The target is a DUF4166 domain-containing protein from Xanthomonadales.

Target sequence: MNAPARLLFAALLGARFESLPPLVRAVHFRLGVQQLAGEVEVERGHGRLARLCAWATRLPPAGCGPIAVEIVATPGEERWTRRIANHAMPSRLWAGDGLLCERLGLVTFGFRLEVEAAALVWRVARVRVFGVPLPAAWFVAVTARETQQGDRYCFDVAAALPAAGLLVRYRGWLHVG

Starting minibinder sequence: MKRWTFSVRAFDEFYDAYQEPYQEVRREAGGDDDLDARLLRPAGQRVDADGRPHHEWVRLPRP

Modelled complex:
Amino acid sequence: MNAPARLLFAALLGARFESLPPLVRAVHFRLGVQQLAGEVEVERGHGRLARLCAWATRLPPAGCGPIAVEIVATPGEERWTRRIANHAMPSRLWAGDGLLCERLGLVTFGFRLEVEAAALVWRVARVRVFGVPLPAAWFVAVTARETQQGDRYCFDVAAALPAAGLLVRYRGWLHVG
Amino acid sequence: MKRWTFSVRAFDEFYDAYQEPYQEVRREAGGDDDLDARLLRPAGQRVDADGRPHHEWVRLPRP
């Protein structure tokens, strides 16, 4: 196995990793500690169920401002911490059954990674909450997109559920140098 | 060219240290304007012998 096969995203994407934009590859091709910062805009849903879900999952407040991300990458596992305002969102990532698995608090996602028009897209293939599997079809509007615009690494993460509508969307960019 | 350097023990210290260069660049853009933050650029990140991340950021002049 060559060095790209030891990193989580490269292993999951295989040859498709090389079709990603350079800054998207750079973020996902570094072992050890990487600390990134940039700017984010957060949108929150307004419905009562959406607000309850956001409160229960400790989603960041709406607004525009600085974001920081720490990625600690080891072979086969990454730990990401996103910080927006005074809200930190730690998670663990690993590979399972060809999926990018991510644990955030009590929620475990299995994402199928796709490459669409030079964007890296995460689409939900499975979900467990408190260890209980939920229908993946409920989460079709939970996605993440990573792309490059000029010299910016850009992200767009949206979570919306049936009946609750939009829970949160955060989009922005990070300095990758 | 303005530089900021900081050495951090924890990720929260990195976030806090980033606030100064970020706010300075946003103030120069007039507050409400979208800032072209390409002028704020990381010049390096390394981990020292104690395991602490060390960062250098620069502000490039406007063209």

All structures and outcomes below come from computational assessment of the interface, and none was measured experimentally.

## Variant 1: P53I

P53I, in the binder's third strand, ranks far better than the starting design. Proline lies against target Q35, whereas isoleucine reaches both Q35 and V33. The added nonpolar contact and isoleucine's preference for strands probably both help. Elsewhere, binder R41 gains a salt bridge to target D151, and binder Q45 trades a hydrogen bond to the target V33 backbone for contact with Q35. This variant becomes the working design.

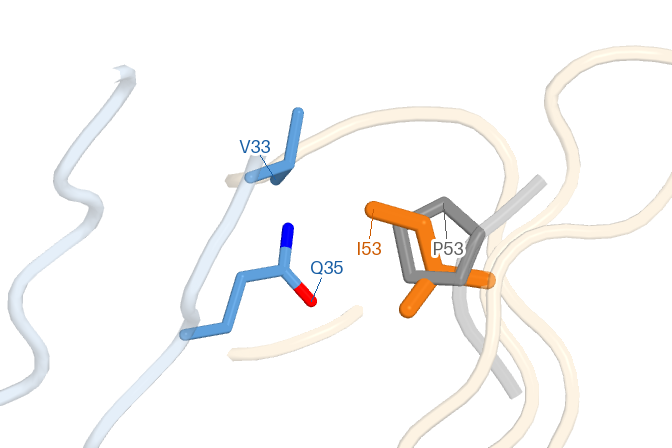
P53I beside target V33 and Q35, with the old side chain in gray, the new one in orange and target residues in blue. These views use one predicted model apiece and draw its polar contacts as dashes; the description keeps to bonds found in a majority of the models.

## Variant 2: A10S

A10S leaves predicted binding essentially unchanged. This binder loop position only grazes target Q35 with either side chain, so the added hydroxyl appears to find no useful partner. The working design keeps alanine.

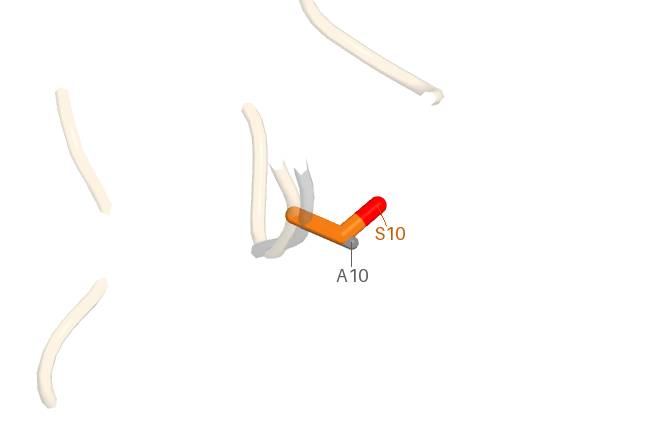
A10S, with no target residue near enough to be drawn.

## Variant 3: F11V+H55Y+W57Y

F11V+H55Y+W57Y is a far poorer predicted binder and is set aside. In the working design, F11 of the first helix covers target A68, V69, E70, T81 and R83. On the binder's third strand, H55 hydrogen-bonds to target Q35 and W57 rests against target A37 and H175.

The variant docks differently, with V11 against target A10, F17 and F29, and the new tyrosines hydrogen-bonded to the target backbone at F29 and L31. This comparison alone cannot assign the loss to any one edit.

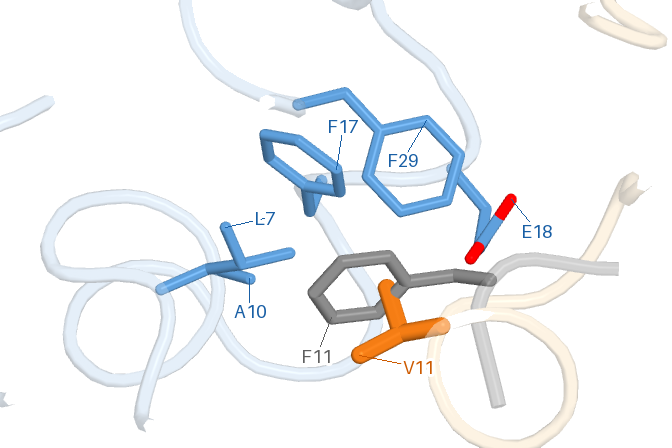
F11V in superposed binders, with target L7, A10, F17, E18 and F29.

## Variant 4: F11V

On its own, F11V is predicted to diminish binding sharply. The pose again changes, and binder residue 11 leaves the target patch around A68 and T81 for A10, F17 and E18. This edit is therefore enough to displace the binder, which suggests that the present working design relies on the broad contact of the aromatic ring. F11 stays.

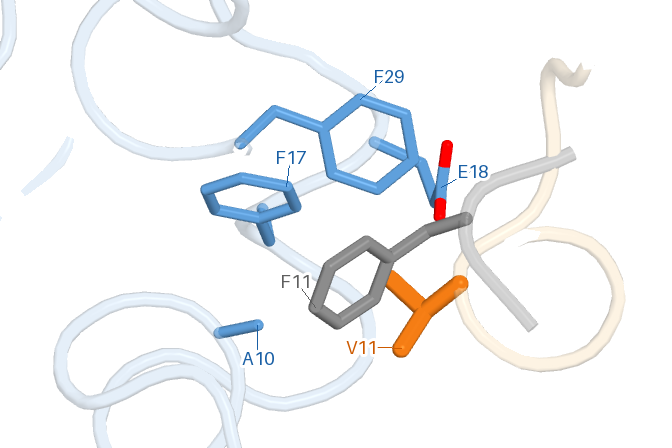
F11V in superposed binders, with target A10, F17, E18 and F29.

## Variant 5: F11I

F11I ranks far worse than the working design and is not kept. Like valine, isoleucine ends up against target A10, F17 and E18 in a different pose. Its extra carbon apparently cannot make up for the ring's coverage of the target A68 patch, at least with the rest of the binder as it stands.

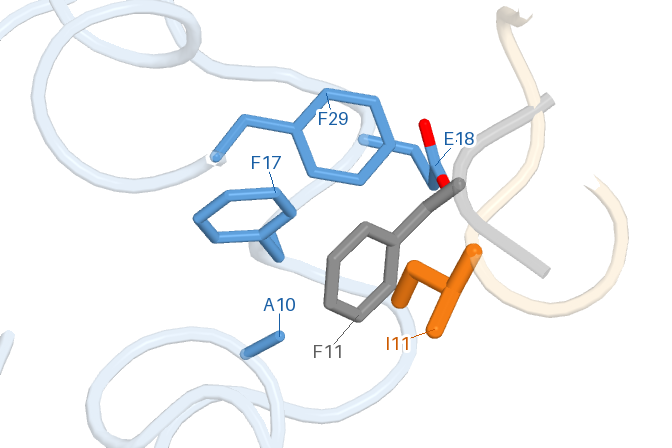
F11I in superposed binders, with target A10, F17, E18 and F29.

## Variant 6: D33S

With D33S, in the binder's second helix, the ranking is about the same. Aspartate has no consistent contact with the target, and serine only brushes target R152. Little is lost or gained at the interface, and D33 remains.

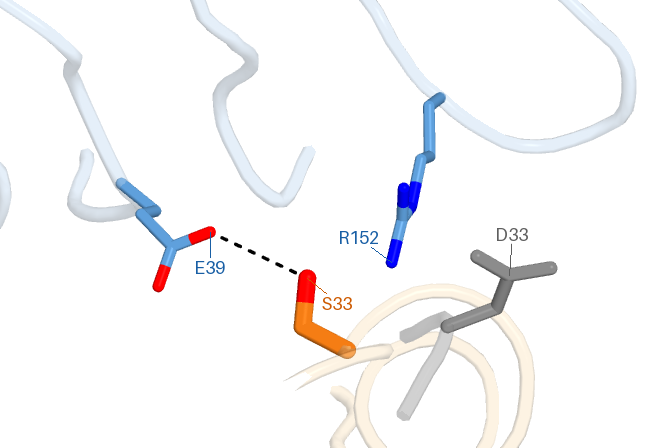
D33S in superposed binders, with target E39 and R152.

## Variant 7: F14T

F14T gives a much poorer predicted binder. From the first helix, binder F14 spans target Q35, L36, A37 and A68, a largely nonpolar surface formed by two strands. With threonine, the binder cannot be placed reliably. A short, polar side chain probably covers this surface poorly, and threonine is also less suited to a helix. The edit is dropped.

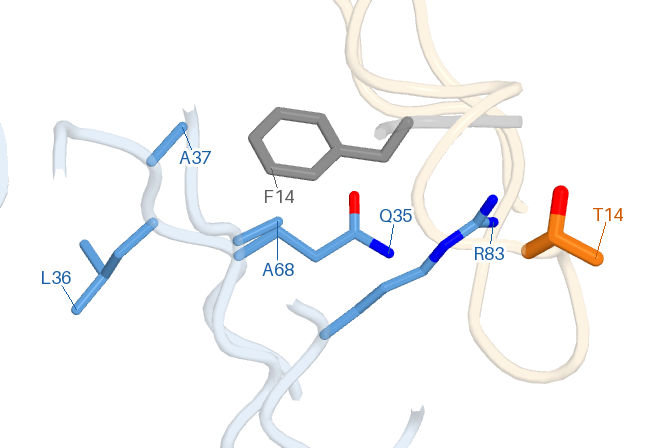
F14T in superposed binders, with target Q35, L36, A37, A68 and R83.

## Variant 8: L40E

L40E, in the binder's second strand, is predicted to diminish binding greatly. Leucine lies against target H175 and forms a backbone hydrogen bond to it, while the variant has no dependable docking position. Glutamate could make the same backbone bond, so the likelier cause is lost nonpolar packing or a poorly accommodated charge. L40 is retained.

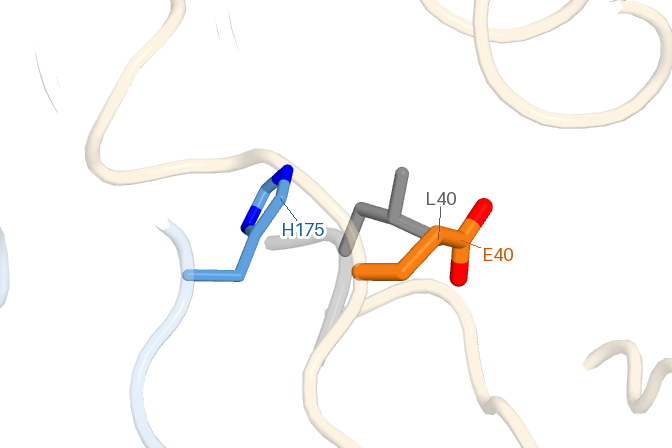
L40E in superposed binders, with target H175.

## Variant 9: F11I+Y15F+Y18F

F11I+Y15F+Y18F, all in the first helix, ranks far worse and is not carried forward. In the working design, Y15 hydrogen-bonds to the backbone of target A85, and Y18 to target H175 and the G38 backbone. Phenylalanine lacks the hydroxyl for these bonds, and the variant's placement is uncertain. However, F11I alone already causes a large loss in this background, so the cost of either tyrosine edit is unknown.

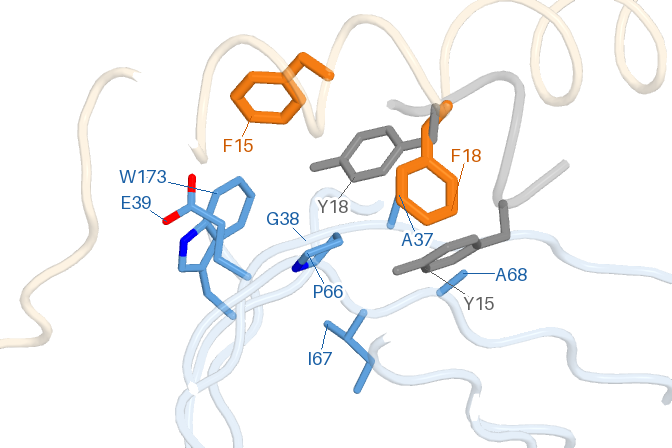
Y18F and Y15F with target A37, G38, E39, P66, I67, A68 and W173.

## Variant 10: D16E

D16E makes no appreciable difference to predicted binding. Aspartate, in the binder's first helix, scarcely reaches target R83, whereas the longer glutamate forms a salt bridge with it. The new pair may add little because binder D12 already engages that arginine. The working design keeps D16.

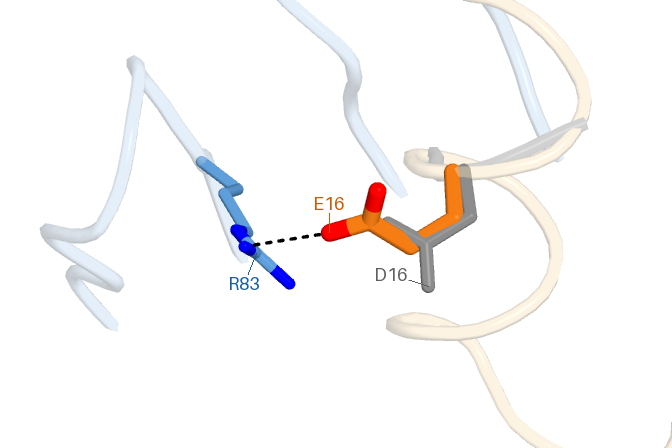
D16E with target R83.

## Variant 11: A37L

A37L, in the binder's second helix, ranks about level with the working design and is not adopted. Both side chains contact target W173, so the larger one gains no new partner. Meanwhile, binder R38 comes near the like-charged target R152, and binder R41 loses its packing against target D151. These shifts may offset any benefit of the extra bulk.

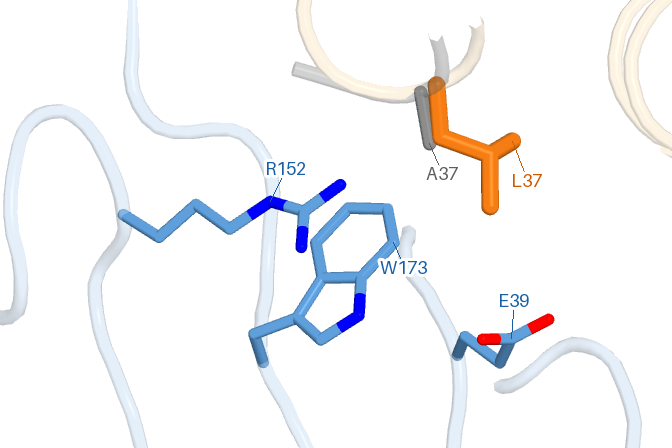
A37L with target E39, R152 and W173.

## Variant 12: L40G

L40G is a far poorer predicted binder. Glycine removes the side chain that lies against target H175, and no reliable pose emerges. Its flexibility may also loosen the strand that hydrogen-bonds to H175. Together with L40E, this suggests that a nonpolar side chain helps hold this stretch of binder backbone in place. Leucine stays.

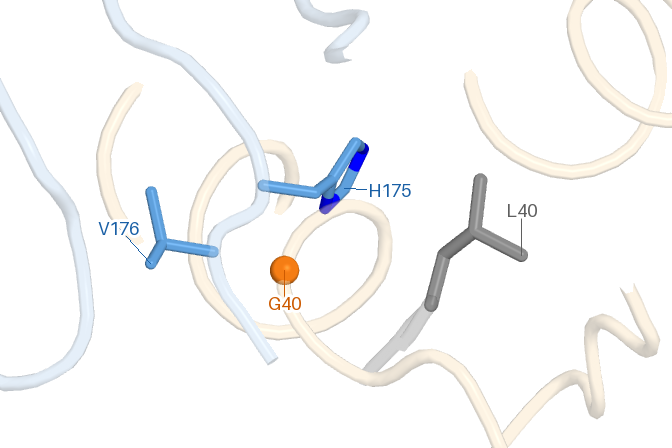
L40G in superposed binders, with target H175 and V176.

## Variant 13: D36I

D36I is predicted to boost binding. Aspartate at this second-helix position makes no lasting contact with the target, but isoleucine settles against target W173. Covering the indole ring with a nonpolar side chain plausibly explains the gain. It comes despite lost packing of binder Y22, R41 and H55 against target G65, D151 and Q35, respectively. The working design now carries P53I+D36I.

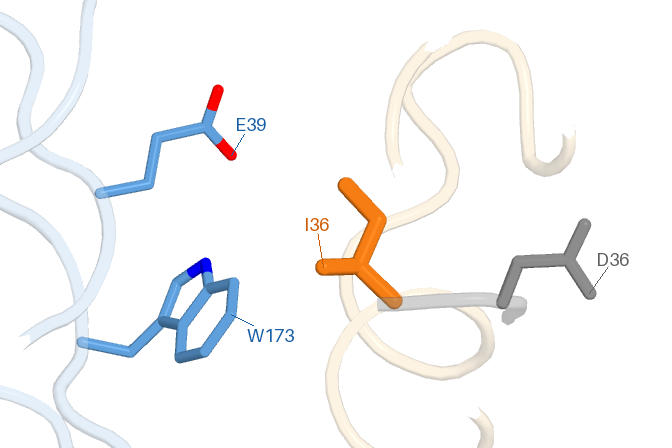
D36I with target E39 and W173.

## Variant 14: Y15E+D34Q+P42F

Y15E+D34Q+P42F ranks far worse and is discarded. Y15E removes a ring that lies across target P66, A68, R83 and A85. D34Q, in the second helix, removes the charge that pairs with target R152, and P42F puts a bulky ring where the second strand meets target H175. Any of these could contribute, but the edits are not separated and the modelled complex is too uncertain to show new contacts.

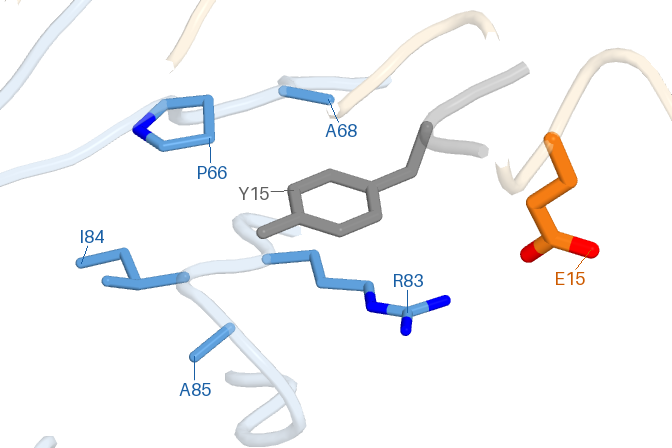
Y15E in superposed binders, with target P66, A68, R83, I84 and A85.

## Variant 15: F11V+Y15F+D33S

F11V+Y15F+D33S is a better predicted binder and becomes the working design. Binder V11 stays on target A68, V69, E70 and T81, giving up the ring's contacts with Q35 and R83. Binder F15 loses the hydrogen bond to target A85 but adds contact with I67 and I84, while binder Q19 no longer touches target P66.

In the I36-containing design, binder D33 lies against target R152 and W173, close to the negative charge of E39. Serine removes that likely repulsion and hydrogen-bonds to both E39 and W173.

Before I36 is present, F11V alone is very costly and D33S alone is neutral. Firmer anchoring by the second helix may reduce the dependence on F11, but no variant isolates the source of this gain.

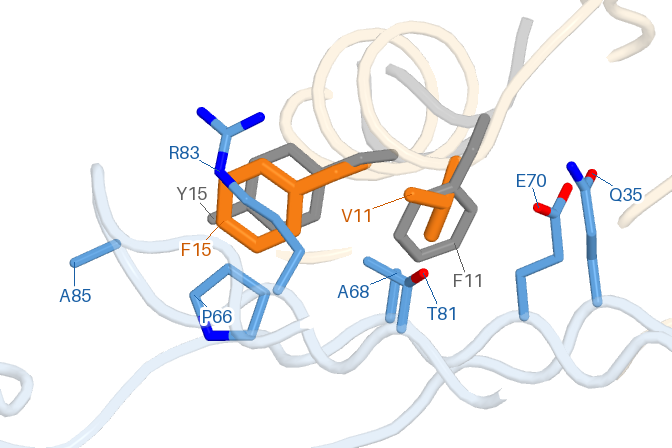
F11V and Y15F with target Q35, P66, A68, E70, T81, R83 and A85.

## Variant 16: V11I

V11I leaves the ranking practically unchanged. Isoleucine keeps valine's contacts with target A68, V69, E70 and T81 and also reaches R83, without evident benefit. Either branched side chain appears adequate in this background, and V11 is kept.

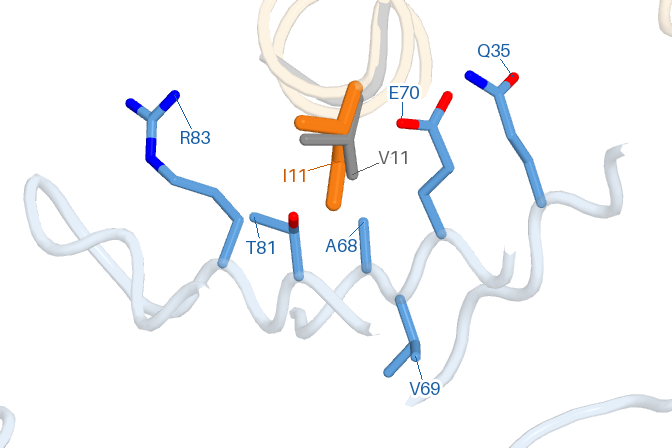
V11I with target Q35, A68, V69, E70, T81 and R83.

## Final design and target preferences

The best design overall is variant 15, which carries F11V+Y15F+D33S+D36I+P53I. It ranks far better than the starting design, and its interface is predicted with confidence.

Final sequence: MKRWTFSVRAVDEFFDAYQEPYQEVRREAGGDSDLIARLLRPAGQRVDADGRIHHEWVRLPRP

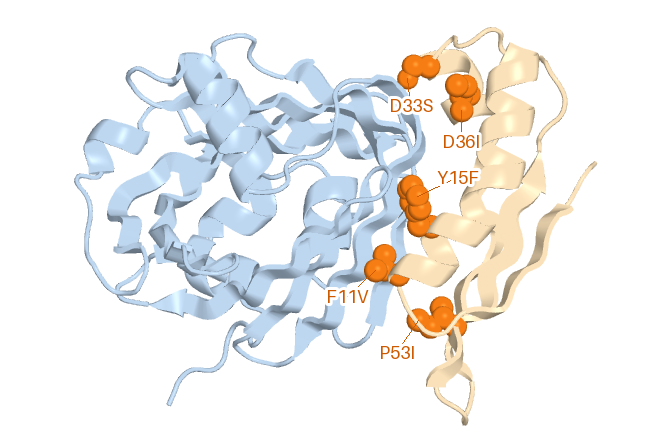
The final complex, with the target in pale blue, the binder in pale orange and side chains that differ from the start as orange spheres.

The predictions favor a first helix that lays nonpolar and aromatic side chains across the target's strands. Binder F14 covers target Q35 to A37 and A68, F15 covers P66 to A68 and R83 to A85, and a nonpolar residue at binder position 11 sits by target V69 and T81. Polar contacts flank this core: binder Y18 and Y22 hydrogen-bond to target G38 and E39, respectively, and binder D12 pairs with target R83.

In the second helix, they favor a nonpolar residue at position 36 against target W173. The best design also places a small, neutral hydrogen-bonding residue at 33 beside target E39, and an acid at 34 opposite target R152. In the binder's strands, they favor leucine at 40, which surrounds target H175 together with R41, P42 and W57, and a branched nonpolar residue at 53 against target V33 and Q35.

The predictions disfavor threonine at binder position 14 and glutamate or glycine at 40. An extra salt bridge from position 16 or more bulk at 37 brings no clear gain. Shrinking F11 depends on context: it displaces the binder when only P53I is present, yet is tolerated alongside F15, S33 and I36.